Minibinder substitutions against a bacterial toxin 44 domain

The target was the Bacterial toxin 44 domain-containing protein from Weeksellaceae.

Target sequence: MNELKIQIPEGFQIGAFDKVTGVVKFEAKPKDIKERIKTFNDVLNYHGIKYEDYEYECTSMTDDEIAYKQLKLIVSALNEGWVPDWDNSNQCKYYAWFRMGSSGSGFSFGGYGYDFSGSHVGSRLCFKNRDLAEYAGKQFLTIYQRFFTL

Starting minibinder, 91 residues: SDFFDMLNKKQSRELLRQLKRIINALIKEAEAIGDPSKATKQYIKRLKAIRGVINDVLAEGEKLEPDFLAHVLRQVIKHLTEAIIKYAASQ

The predicted pose of the binder on its target:
Amino acid sequence: MNELKIQIPEGFQIGAFDKVTGVVKFEAKPKDIKERIKTFNDVLNYHGIKYEDYEYECTSMTDDEIAYKQLKLIVSALNEGWVPDWDNSNQCKYYAWFRMGSSGSGFSFGGYGYDFSGSHVGSRLCFKNRDLAEYAGKQFLTIYQRFFTL
Amino acid sequence: SDFFDMLNKKQSRELLRQLKRIINALIKEAEAIGDPSKATKQYIKRLKAIRGVINDVLAEGEKLEPDFLAHVLRQVIKHLTEAIIKYAASQ
């Protein structure tokens, strides 16, 4: 036997496995997507993307193209399947807002913006709420910088 | 720099509070309409969404920078103006 199926308690996930004792510890699933997504590796895991497949897809890309690919994956993960409905003019679509500065050294997180039927960022870079837009802009600031600056 | 870039934090927050009072009055007036049309319902929802942004910004207190407050003011005024014009056109 080289595999074992275990029942995971409702609302829990595997937190640790001790190779010596064989003890499996369960932990509560994060309720908030922001607790699940802290690094880009978490984003790849969310989408079930193997790093080597991701790396292969990036082979011929420039730094800004890679940054855009990363941002699309980040935003998709944080939105948990939400997509903007541009025909619903009462739906707010939020986005991260940055201070650009004279050079890359002046780039910093500034806050958020929102729109109903127009967009400065497009469907792939907007969020379902303010909280996610602010989180993404702070947590992944350097990726935004590589995309927004030369 | 434009008008909003010239405001300090206190002035920007006061203008946001004044805009909120205007929005509250518009919501109250629209909600008083019996048997509201789809356009009236959409107008109220849009006003409440704009008010939500103002509330979120005001709740942050003094820690938001003047450049962001200017950015929010421009967005609030744009979206409020568009909502009023769209609703007026539907009447």

All structures and binding effects here were computed rather than measured, so each is a prediction.

Step 1. The Q75->S + H79->N variant was predicted to lose affinity relative to the starting design, the first template. On binder helix 3, Q75 had hydrogen-bonded to target Y95 and the backbone of target Y114, and the shorter serine kept only the backbone bond. N79 still lay against target Y114 and F116, but lacked histidine's bond to the Y114 backbone. New contacts from binder H71 and V76 apparently did not compensate, though neither substitution could be blamed alone.

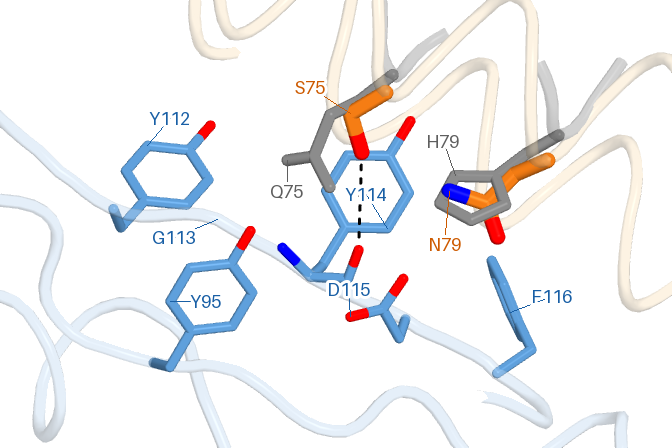
Q75->S + H79->N near target Y95, Y114 and F116, with old side chains gray, new ones orange and target residues blue. Each close-up shows one of several predicted models, with close polar atoms joined by dashes; the text follows the consensus of the predictions, so the two can differ.

Step 2. H71->Y + Q75->M was evaluated for its effect on binding, and the prediction was unfavorable. In the template, H71 on helix 3 rested against target W97 and hydrogen-bonded to the backbone of target Y112. Tyrosine is bulkier, and methionine lacks glutamine's hydrogen-bonding amide. The variant could not be placed reliably on the target, so these remained only possible causes.

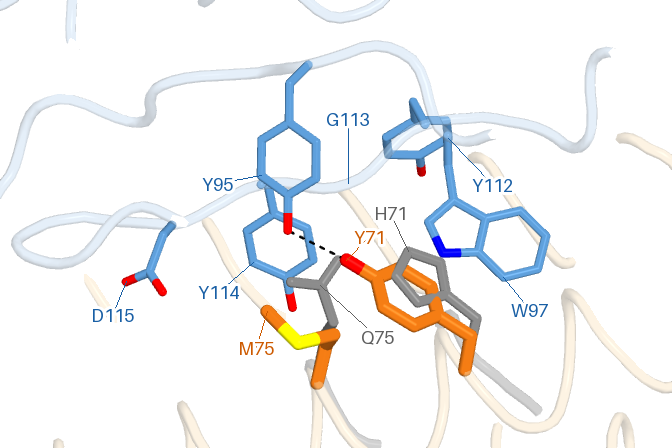
H71->Y + Q75->M with target Y95, W97, Y112 and Y114.

Step 3. With Q75->V + V76->M, predicted binding deteriorated relative to the template. Valine could not supply the side-chain hydrogen bonds of binder Q75, while methionine added bulk where binder V76 had only grazed target Y114. The modelled binding position was again too uncertain for contacts to explain the result.

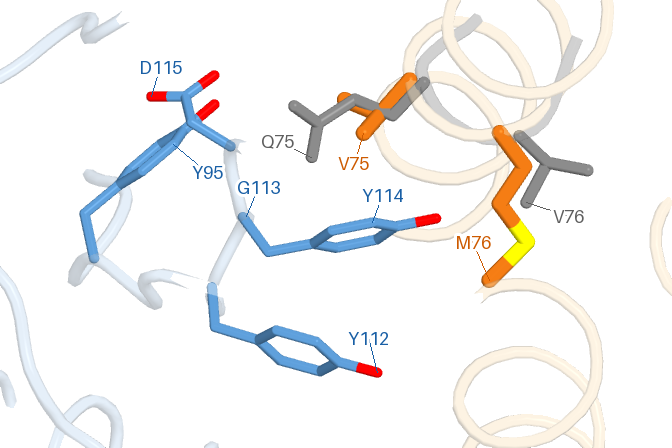
Q75->V + V76->M with target Y95, G113 and Y114.

Step 4. The computed effect of E60->D + K78->M was about neutral for binding. On helix 2, D60 formed a salt bridge with target R130, which the glutamate had hardly reached. On helix 3, M78 gave up lysine's salt bridge to target D115 and only brushed target H120. The gain and loss may have cancelled, or both may have mattered little. The template stayed as it was.

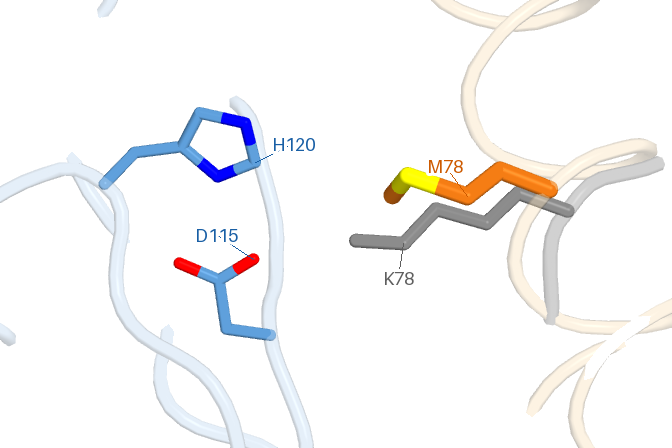
K78->M with target D115 and H120.

Step 5. In the model, R46->K + L69->N left the binder about as sticky toward the target as before. R46 on helix 2 had hydrogen-bonded to target S89 and N90 and to the S89 backbone. Lysine kept the backbone bond and the packing against target F116, which suggested that the other bonds were dispensable. Binder position 69 had no lasting target contact with either side chain. Neither substitution was kept.

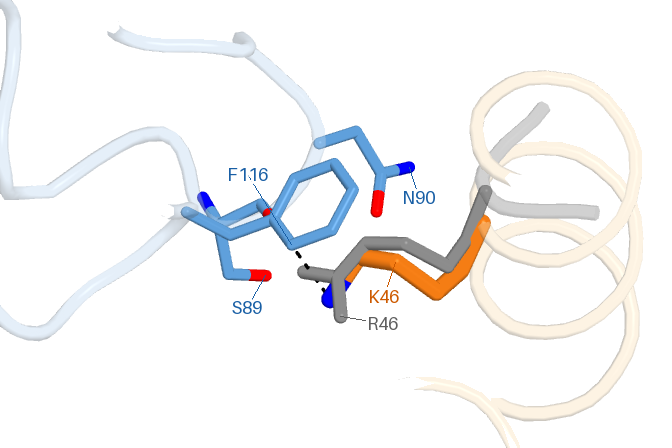
R46->K with target S89, N90 and F116.

Step 6. The K45->E + V76->N variant was predicted to gain a great deal of affinity, and it became the template. Both original residues had only skimmed the target. Now E45 on helix 2 hydrogen-bonded to and lay against target loop residue N90, and N76 on helix 3 did the same with target strand residue Y114. Turning two marginal contacts into polar pairings probably drove the gain, although this step could not divide the credit. The gain came despite the loss of contacts from binder K78 and H79 to target D115.

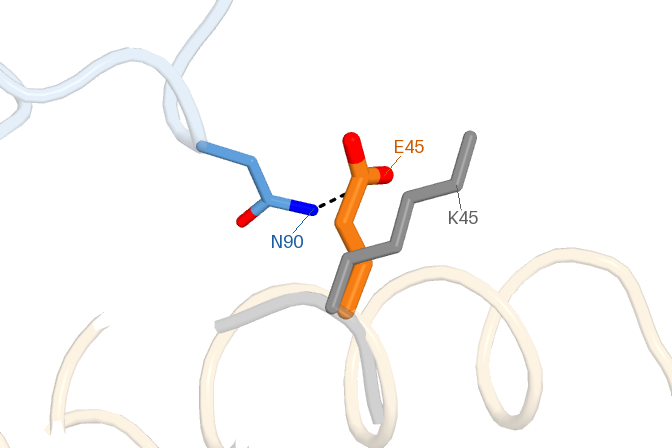
K45->E beside target N90.

Step 7. F68->I was evaluated against the new template, and the computed call was strongly unfavorable. The phenylalanine on helix 3 had nestled against target W97, G111 and Y112, whereas isoleucine reached only G110 and G111. The salt bridge from binder D56 to target R130 also disappeared. A flat ring likely suited this patch because it could cover the glycine and still meet both aromatic residues.

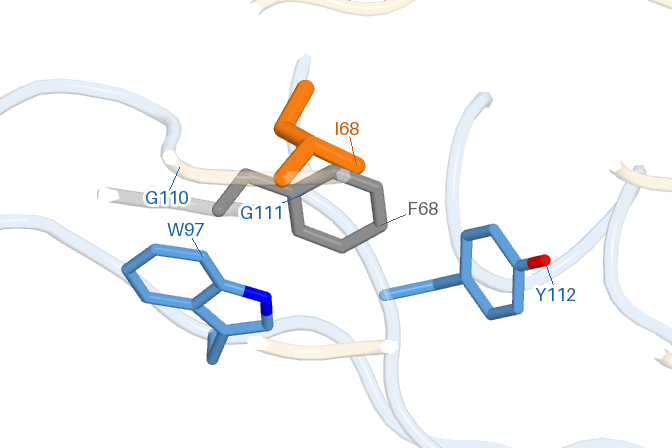
F68->I with target W97, G110, G111 and Y112.

Step 8. For D67->K, modelled binding deteriorated relative to the template. D67 on helix 3 had formed a salt bridge with target R99. Lysine still touched that arginine, but replaced an attractive pairing with two positive charges, the likely source of the loss.

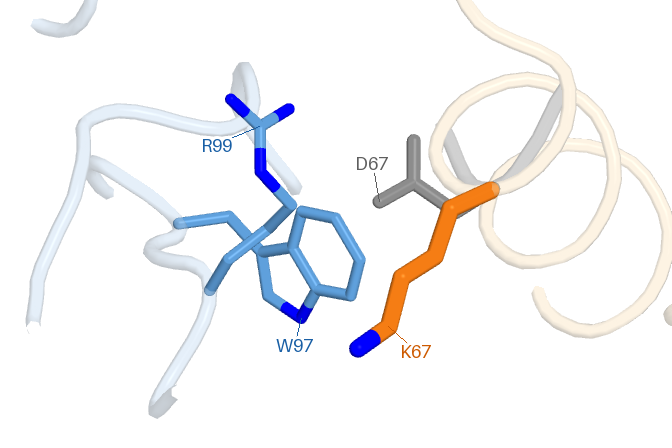
D67->K with target W97 and R99.

Step 9. The expected effect of R46->Q was roughly neutral for binding, and it was not adopted. Glutamine preserved the hydrogen bond to the backbone of target S89 and the contact with target F116, while its own backbone bonded to target N90. Together with step 5, this suggested that these shared contacts mattered more than a positive charge.

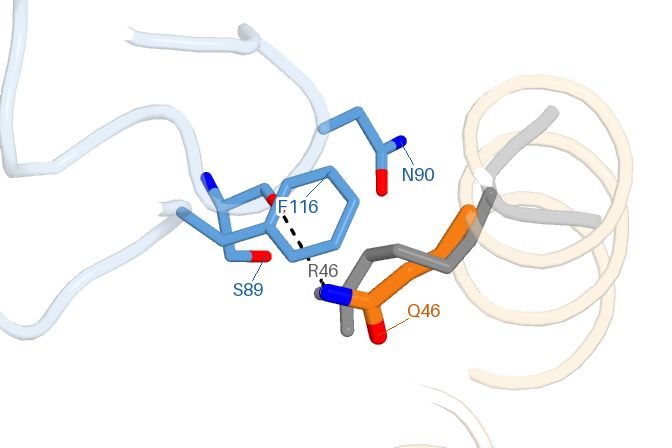
R46->Q with target S89, N90 and F116.

Step 10. As modelled, Q75->N rendered the binder neither appreciably more nor less sticky. The shorter amide lost the hydrogen bond to target Y95 but held the one to the backbone of target Y114, and binder H71 came into contact with Y95. The Y95 bond therefore seemed nonessential in this setting. The template retained Q75.

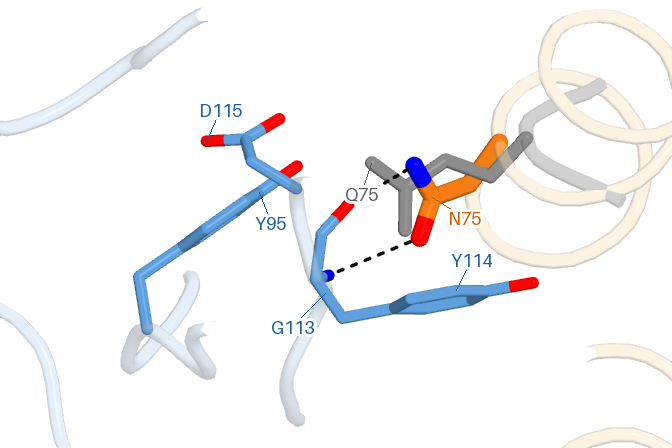
Q75->N with target Y95, G113 and Y114.

Step 11. The E60->N + E65->I variant was predicted to suffer a large loss of affinity. In this template, binder E60 formed a salt bridge with target R130, despite lying near the like-charged target E134, and asparagine made no stable contact. In a binder loop, I65 settled against target R99, which E65 had scarcely met, while binder D67 stopped packing there. Removing two acids near target arginines plausibly weakened the attraction, though their shares were unresolved. Renewed contacts with target D115 did not rescue the variant.

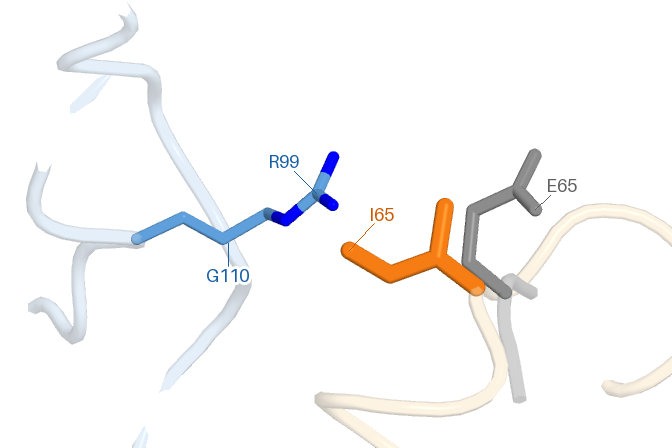
E65->I with target R99 and G110.

Step 12. V72->M was assessed for its effect on binding, and the prediction was favorable. Valine on helix 3 had made no persistent contact with the target, whereas methionine reached target Y112. The longer, flexible side chain probably helped by adding nonpolar packing at no cost to existing contacts. M72 joined E45 and N76 in the template.

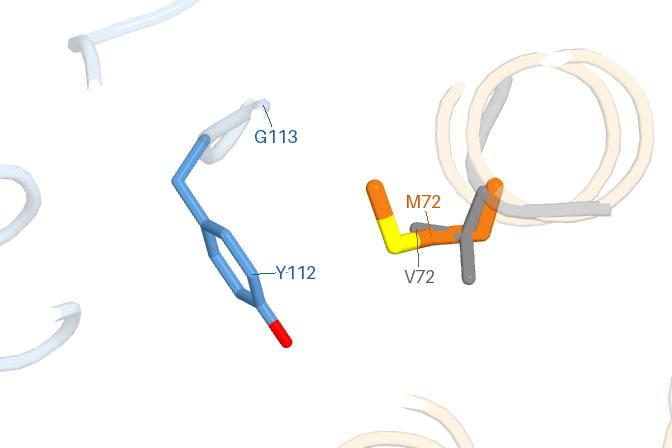
V72->M with target Y112 and G113.

Step 13. With I50->W, predicted binding deteriorated sharply. Isoleucine on helix 2 had leaned on target F116, and tryptophan touched both F116 and Y114. Although some other contacts appeared, binder R46 lost its bond to target N90, and binder D56 and Q75 lost their packing against target R130 and G113, respectively. The large ring may have crowded the interface and shifted the helices.

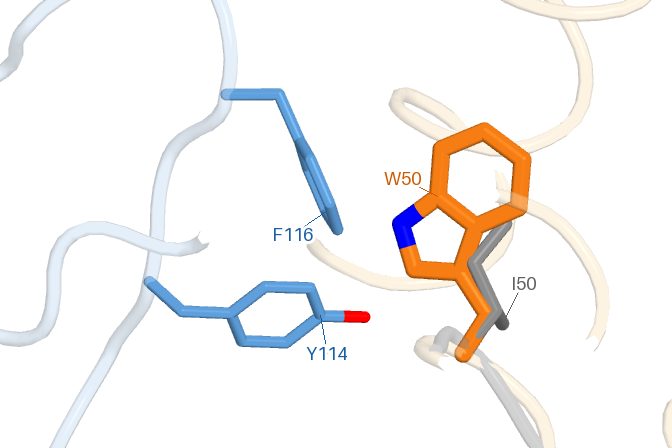
I50->W with target Y114 and F116.

Step 14. The computed effect of Q75->D + N76->V was highly unfavorable for binding. Aspartate lost glutamine's hydrogen bonds to target Y95 and the Y114 backbone, and the return to valine removed the bond from binder N76 to target Y114. Both new residues made only glancing contact. A negative charge near target D115 may have added to the cost of the missing bonds.

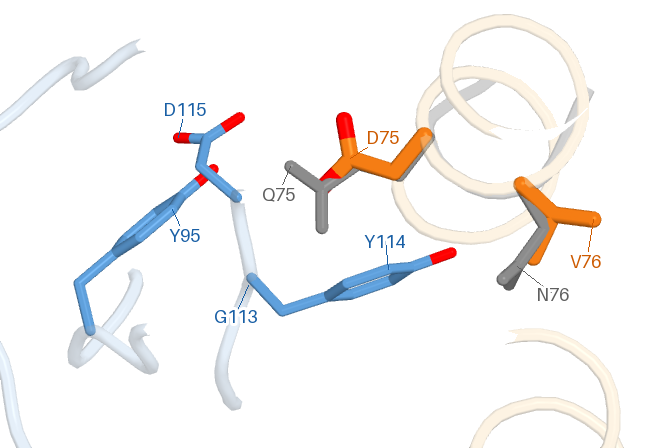
Q75->D + N76->V with target Y95, Y114 and D115.

Step 15. In the prediction, Q75->K left the binder about as sticky as the template, and it was not carried forward. Lysine lost the bond to the backbone of target Y114, but packed against that residue, hydrogen-bonded to target Y95 and formed a salt bridge with target D115. One set of polar contacts apparently stood in for another.

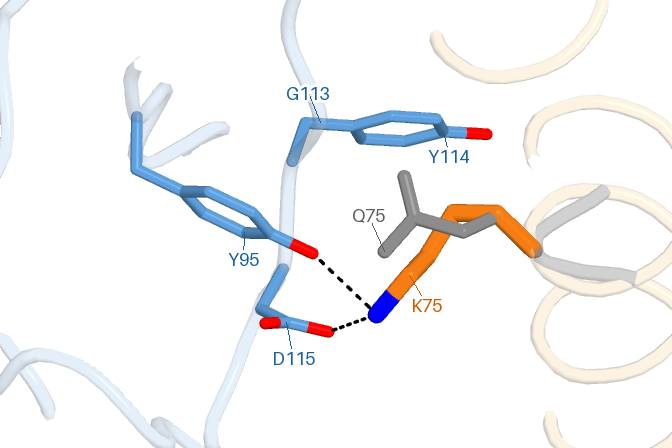
Q75->K with target Y95, Y114 and D115.

Step 16. The Q75->L + N76->V variant was expected to lose affinity for the target. Leucine lay against target G113 and Y114, but the hydrogen bonds from both substituted positions vanished. Binder H79 rearranged its bonds, and binder K86 lost its bond to target S89. The setback was smaller than in step 14, which shared the template and N76->V, suggesting that position 75 tolerated leucine better than aspartate.

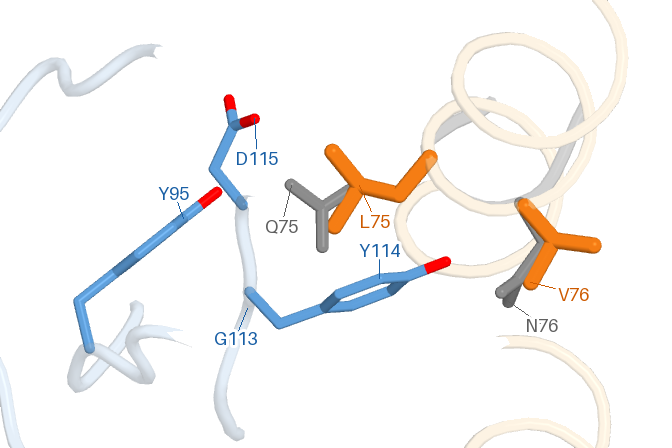
Q75->L + N76->V with target Y95, G113 and Y114.

The best design overall was the template from step 12, carrying K45->E + V72->M + V76->N. It was predicted to bind far better than the start, with a confidently modelled interface.

Final sequence: SDFFDMLNKKQSRELLRQLKRIINALIKEAEAIGDPSKATKQYIERLKAIRGVINDVLAEGEKLEPDFLAHMLRQNIKHLTEAIIKYAASQ

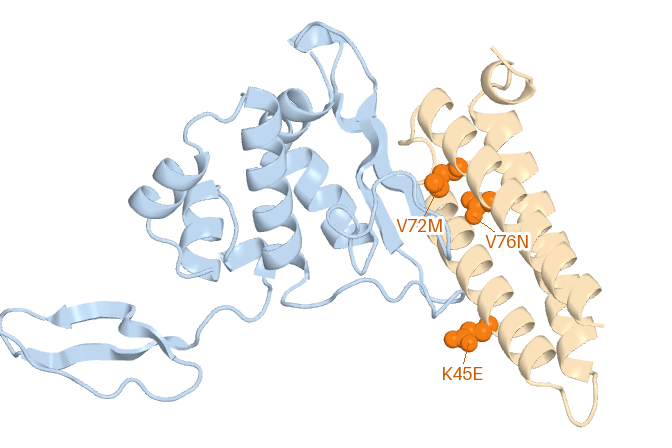
The final complex, with the target pale blue, the binder pale orange and the side chains that differ from the start as orange spheres.

The predictions favored a binder that combined packing with hydrogen bonds along the target's aromatic strands. On helix 3, this meant an aromatic ring at position 68 against target W97, G111 and Y112, a long nonpolar side chain at 72 against Y112, and an amide at 76 bonding to Y114. Binder H71 and H79 bonded to the target backbone, though neither was varied alone. Position 75 did about equally well with glutamine, asparagine or lysine, all able to donate hydrogen bonds.

On helix 2, the favored design placed modest nonpolar residues, A49, I50 and V53, against target F116 and Y114. Polar residues met the target's S89 and N90 loop, with glutamate at binder position 45 and arginine, lysine or glutamine tolerated at 46. Acidic binder D56 and D67 paired with target R130 and R99, respectively, whereas a salt bridge to target D115 appeared optional. The predictions argued against isoleucine at binder position 68, tryptophan's bulk at 50, a positive charge at 67, removing the acids at 60 and 65 together, and stripping the hydrogen bonds from 75 and 76 together.